Interviewer: The target is an archaeal ACT domain-containing protein: MKEFKVFVADRPGELARVTETLANNAVNIRAIASESKHEASFLRIVTSDVATTEKALKTAGLKYETNDILTLELMDRPGELSKVAKRLSRAGINVQSLYLLGSKNGRTEIAMVVDNPEKAQVTLK

The starting design is a 70-residue minibinder: SQTLHLHFNMDGYSDEEIAALLEYLRRQGEELAEIFARQKGADVTPEVYPWRDDNGRRYIVIRFVFEERS

This is the structural model for those sequences.
């Protein structure tokens, strides 16, 4: 599972265009974020099938970067996410992006990109 | 200013499930906004709403607006 930071034009319809491209290549999208910063626009897309995703993006002529994903399962209770964030902060780890992958039956699956994933894995054991 | 939109695809969810997810995601959006504000040193405002893309796919969106602190 990886995050794909896909570079897009800052105009309407880019999310629909990119997600349709991935769907046409049978890529299951686990999470999407769209981000505008300064003069740049990005889609951040989380998928499990990394090889198929890369092939689809390259074939569509889309430029992208990849980041490793850490996943956690949390109980759906107030403060559970805050506890994780505090542990990471105390270890000097910044959360670069965070996603809700799914929520069902009182359990929430979280995906995150951090600046030190090896240290985060040890910290969150 | 900077914006971030998290999109949650609603394929396979009933209307009743989508309504429940909106309330759940409002709570999660507030918690995420506090985390982002702390990490980035910014004021962060969340908003949660249902949305359809140009292909008619249904989503719930959490929009964060980041405003720099002096």
């Amino acid at each position: 599972m990886k995050e794909f930071k896909v570079f897009v034009a800052d105009r309407p319809g880019e999310l629909a265009r990119v997600t349709e491209t991935l769907a046409n290549n049978a890529v299951n999208i686990r999470a999407i974020a769209s981000e505008s910063k300064h003069e740049a626009s990005f889609l951040r897309i989380v998928t499990s099938d990394v090889a198929t995703t890369e092939k689809a993006l390259k074939t569509a002529g889309l430029k992208y970067e990849t980041n490793d994903i850490l996943t956690l399962e949390l109980m759906d209770r107030p403060g559970e996410l805050s506890k994780v964030a505090k542990r990471l902060s105390r270890a000097g780890i910044n959360v670069q992006s965070l996603y809700l992958l799914g929520s069902k039956n009182g359990r929430t699956e979280i995906a995150m990109v951090v600046d030190n994933p090896e240290k985060a894995q040890v910290t969150l054991k | 200013s900077q914006t971030l939109h998290l999109h949650f695809n609603m394929d396979g969810y009933s209307d009743e499930e989508i309504a429940a997810l909106l309330e759940y995601l409002r709570r999660q959006g507030e918690e995420l906004a506090e985390i982002f504000a702390r990490q980035k040193g910014a004021d962060v405002t969340p908003e949660v709403y249902p949305w359809r893309d140009d292909n008619g796919r249904r989503y719930i969106v959490i929009r964060f607006v980041f405003e720099e602190r002096s």

How does it sit on the target?

Designer: The prediction finds no convincing placement for it. All structures and binding outcomes here are computed, not measured.

Interviewer: Does the first swap, R38E, impair binding?

Designer: No, predicted binding improves greatly, and this becomes the best design so far. The binder now settles into a pose, with E38 on its helix just grazing target S89. That contact explains little, but trading a positive charge for a negative one may suit the nearby target K86.

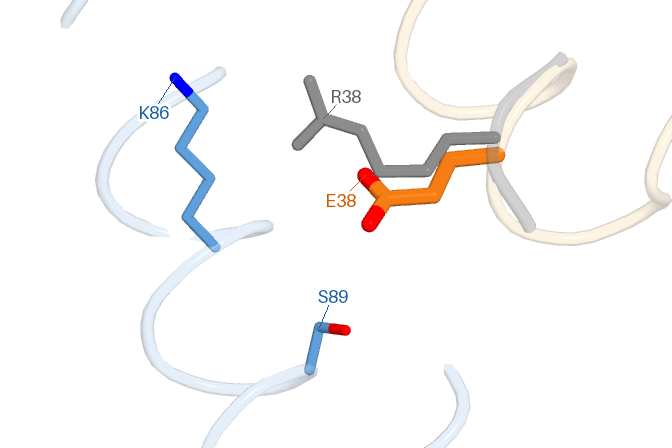
R38E beside target K86 and S89, with the old side chain gray, the new one orange and target residues blue. The close-ups each come from a single predicted structure, whose polar contacts are dashed; only those that persist from model to model count as bonds in the text.

Interviewer: Is L4A a gain or a loss?

Designer: A large predicted loss. L4, on the binder's first strand, only brushes target A33, S34 and E35, yet with alanine the pose becomes uncertain. The leucine's bulk may support the strand itself.

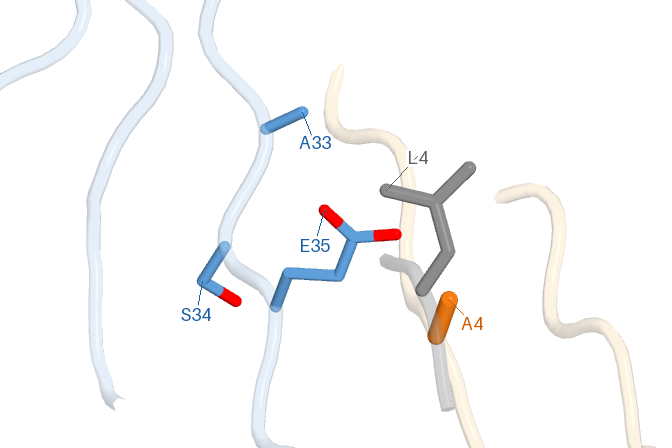
L4A with target A33, S34 and E35.

Interviewer: How does Q39W rank against the best design so far?

Designer: About level in the prediction, so Q39 stays. This helix glutamine hydrogen-bonds to the backbone of target V95, whereas tryptophan lies against A85, V95 and L98. Nonpolar contact may roughly repay the lost bond.

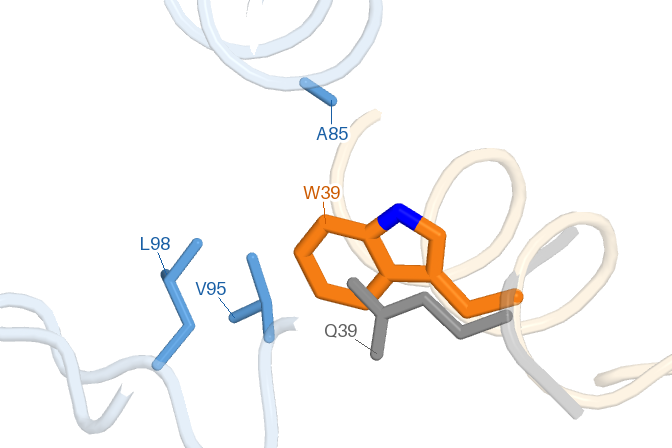
Q39W with target A85, V95 and L98.

Interviewer: Which way, if any, does D53W move binding?

Designer: Sharply downward, as modelled. D53, on the binder's second strand, rests against target A16, and with tryptophan no reliable pose emerges. The site may need something the aspartate supplies.

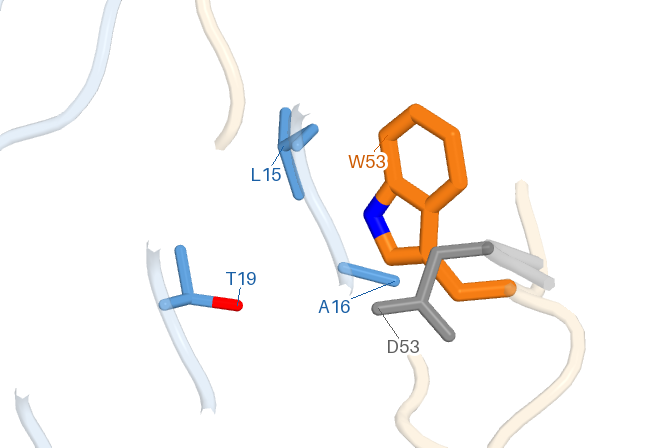
D53W laid onto the earlier design's pose, with target L15, A16 and T19.

Interviewer: After H7F, how well does the design bind?

Designer: Better, by prediction, and the swap is carried forward. Both residues make a backbone hydrogen bond from the first strand to target I32 and touch L15, I32 and S34. Phenylalanine also reaches A33, and its nonpolar ring probably suits this greasy patch better.

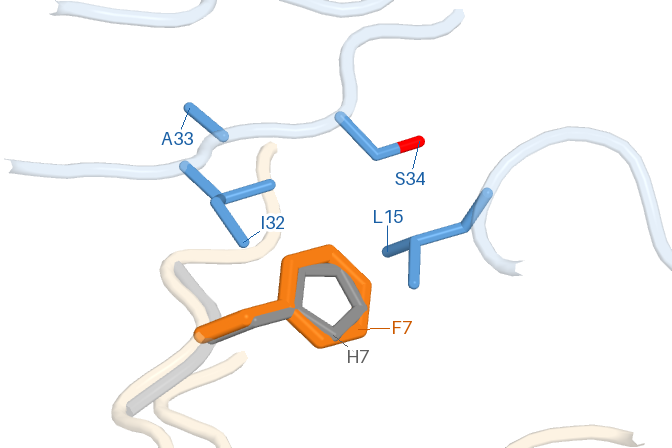
H7F with target L15, I32, A33 and S34.

Interviewer: Suppose D53P goes in. Is binding predicted to drop?

Designer: Yes, steeply. The contact with target A16 goes, as do binder D54's hydrogen bond to target G13 and helix contacts with target L81 and S82. Proline lacks a backbone NH and may distort the strand.

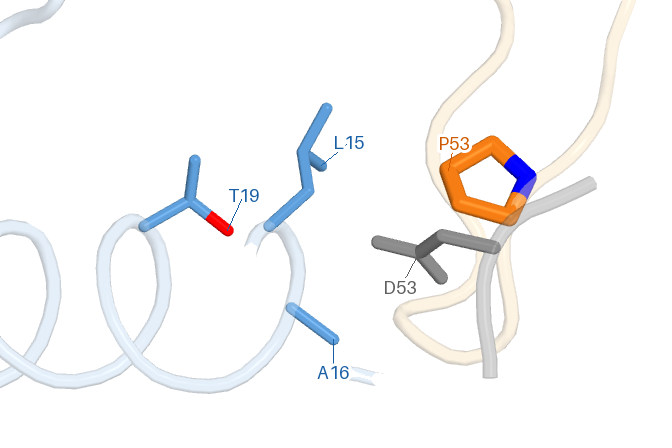
D53P with target L15, A16 and T19.

Interviewer: Does N55D hurt binding?

Designer: Yes, predicted binding weakens. N55, in a binder loop, hydrogen-bonds to target E20. Aspartate touches target A16 but puts a negative charge near E20, so repulsion is a likely cause. Binder E31 also loses its bond to the backbone of target L81.

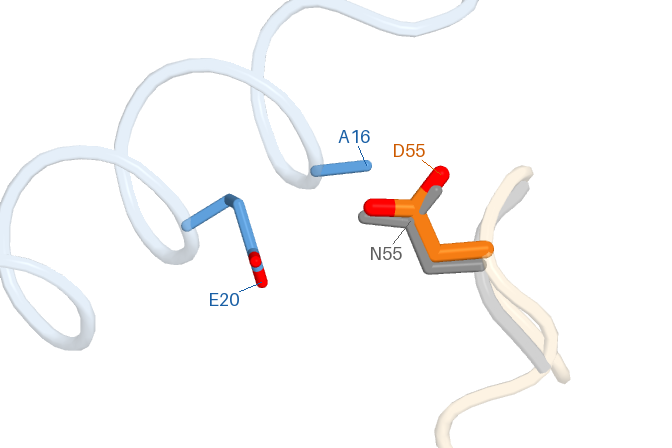
N55D with target A16 and E20.

Interviewer: Is E38D a gain or a loss?

Designer: Seemingly neither in the prediction, and E38 stays. Neither acid keeps a steady target contact, though binder E31 gains a hydrogen bond to target S82. That fits charge mattering more than length at position 38.

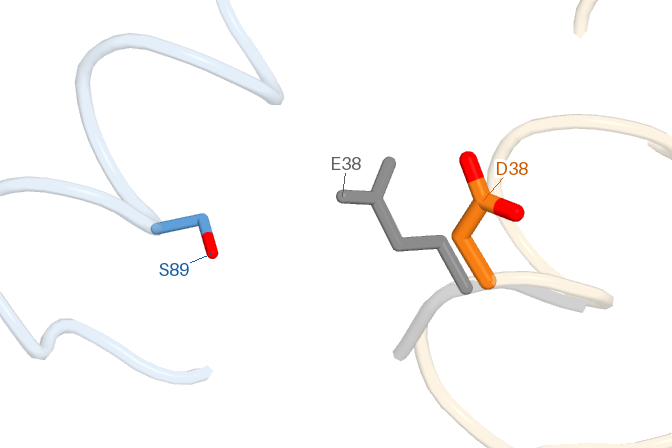
E38D with target S89.

Interviewer: Where does T3N rank?

Designer: Level in predicted binding, so T3 stays. Either residue pairs the first strand with target S36 through a backbone hydrogen bond, which needs no particular side chain.

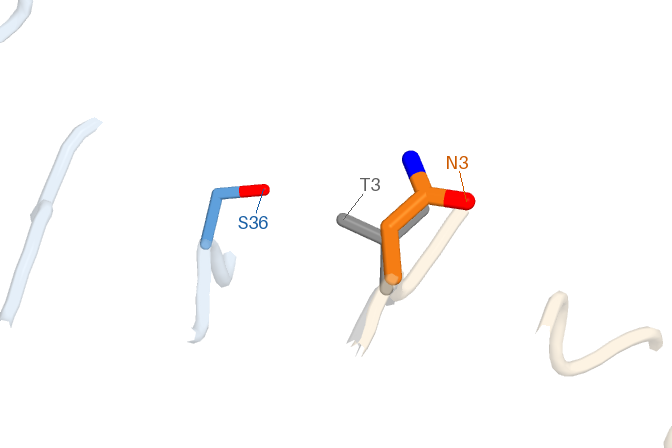
T3N with target S36.

Interviewer: In what direction does D53M take binding?

Designer: Far downward, the model says. Methionine keeps target A16 and adds L15, but binder D54 loses its bond to target G13, Y59 leaves target L15, and L32 leaves target L100. New contacts elsewhere, including binder L4 against target E35, apparently fail to compensate.

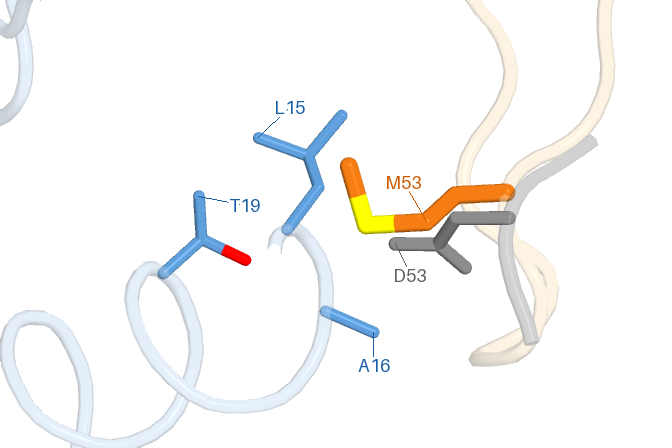
D53M with target L15, A16 and T19.

Interviewer: How well does it bind after Q2H?

Designer: Better, as predicted, making a new best design so far. Histidine gives up the glutamine's hydrogen bond to target E35 but still leans on K37. Binder S1 gains a backbone bond with target H38, and L4 settles against E35. The benefit may come from longer strand pairing.

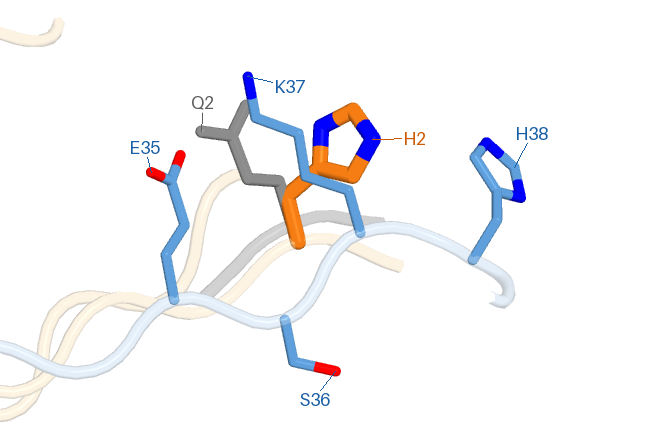
Q2H with target E35, S36, K37 and H38.

Interviewer: With R57I, is binding predicted to fall?

Designer: No, it is predicted to hold, and R57 stays. This third-strand arginine only skims target T19 and A23, and isoleucine makes no lasting contact. A few contacts shift elsewhere, including loss of binder D54's bond to target G13, but position 57 seems peripheral.

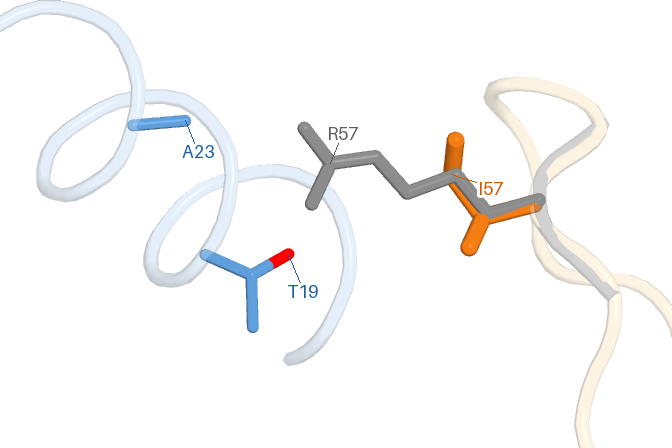
R57I with target T19 and A23.

Interviewer: Does D53Y impair binding?

Designer: Yes, severely in the prediction. Tyrosine touches target L15 and A16, while binder D54 leaves target G13 and Y59 leaves L15. With tryptophan, proline and methionine also faring badly, I infer that the small, polar aspartate helps shape the adjoining loop.

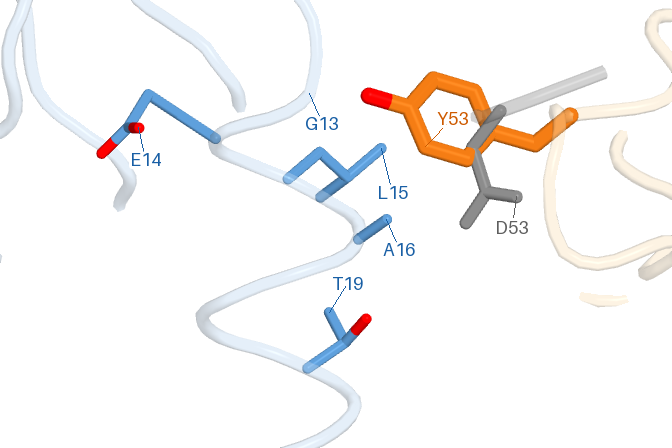
D53Y with target G13, E14, L15, A16 and T19.

Interviewer: Is H5N a gain or a loss?

Designer: A wash, as computed, so H5 stays. Asparagine keeps the first strand's backbone bond with target S34 and adds another hydrogen bond to it. Such a bond may merely replace one with water.

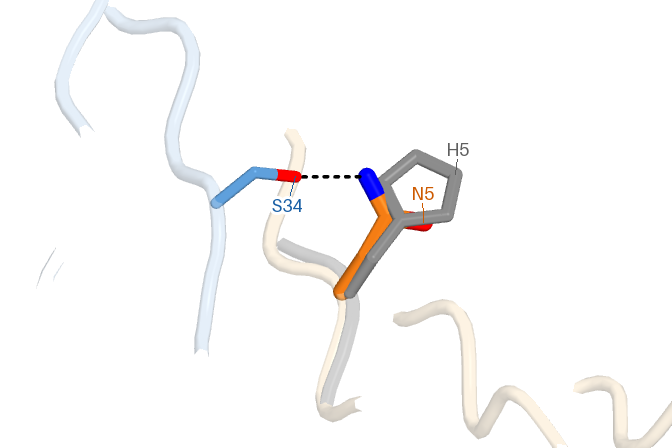
H5N with target S34.

Interviewer: How does I35P compare with the best design so far?

Designer: It ranks far below in predicted binding. I35 sits on the helix against target L81 and A85, while proline touches A85 and K86. Binder Y24, E31 and L32 lose contacts with target S103, L81 and L100, respectively, though binder E34 gains a salt bridge to K86. Proline probably bends the helix as well as removing nonpolar bulk.

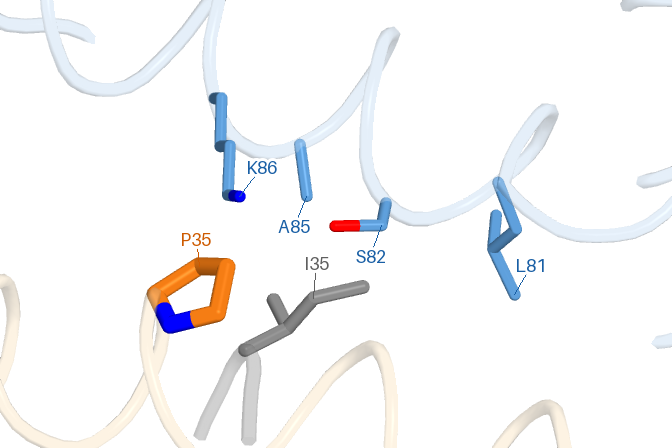
I35P with target L81, S82, A85 and K86.

Interviewer: Which way does D54W move binding?

Designer: Predicted binding stays put, and D54 is retained. This loop aspartate touches target G13 and hydrogen-bonds to its backbone, while tryptophan lies against P12 and G13. The bond looks dispensable, so its loss alone is unlikely to explain the results at position 53.

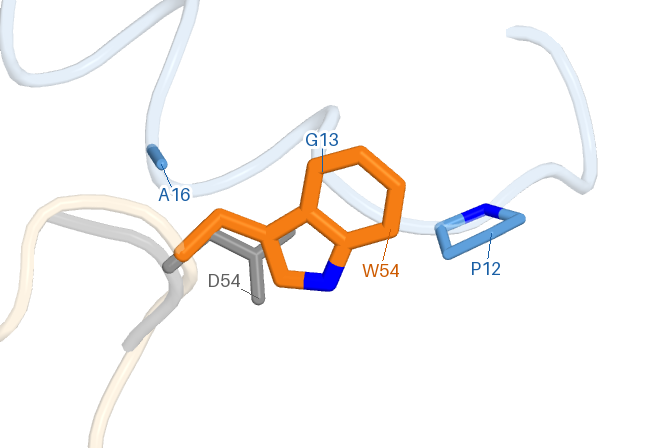
D54W with target P12, G13 and A16.

Interviewer: After L25M, how well does it bind?

Designer: Less well, by prediction. Both helix side chains barely reach target L100, and the variant loses binder D54's contacts with target G13. The contacts don't really explain the drop, though leucine may fit the binder's own core better.

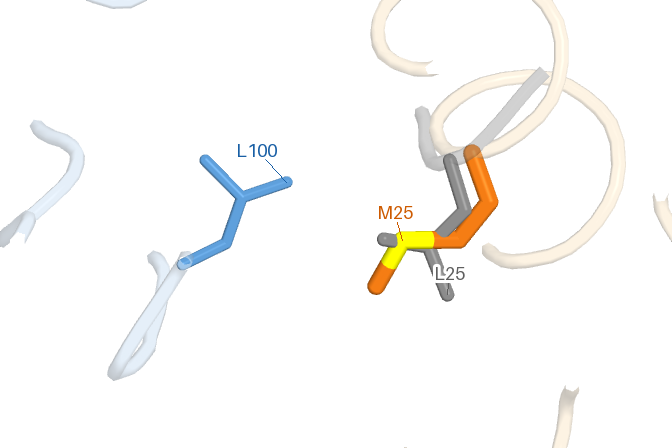
L25M with target L100.

Interviewer: Which design is best overall?

Designer: The one carrying R38E+H7F+Q2H, predicted to bind far better than the start, with a confidently placed interface: SHTLHLFFNMDGYSDEEIAALLEYLRRQGEELAEIFAEQKGADVTPEVYPWRDDNGRRYIVIRFVFEERS

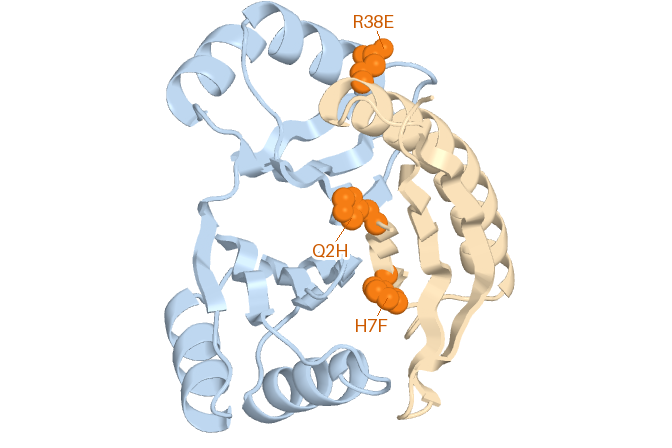
The final complex, with the target pale blue, the binder pale orange and side chains that differ from the start as orange spheres.

Interviewer: What does this target want from a binder?

Designer: The predictions favor a strand that pairs with the target from I32 to H38, through the backbone of binder S1, T3, H5 and F7. Along it they prefer histidine at 2, leucine over alanine at 4, and a nonpolar ring at 7 against target L15 and I32.

They also favor an unbroken helix, with nonpolar L32 and I35 covering the patch formed by target L81, A85, L98 and L100. Binder Y24 and E31 add hydrogen bonds to target T108, G79 and S82. Position 38 does better with an acid than with arginine, and 25 with leucine than with methionine.

Near target A16 and E20, the preference is for aspartate at binder position 53 and neutral asparagine at 55. The swaps to avoid are bulky residues or proline at 53, proline at 35, and a negative charge beside target E20. Positions 3, 5, 39, 54 and 57 each tolerate the one alternative tried, a reminder that extra contacts alone need not improve predicted binding.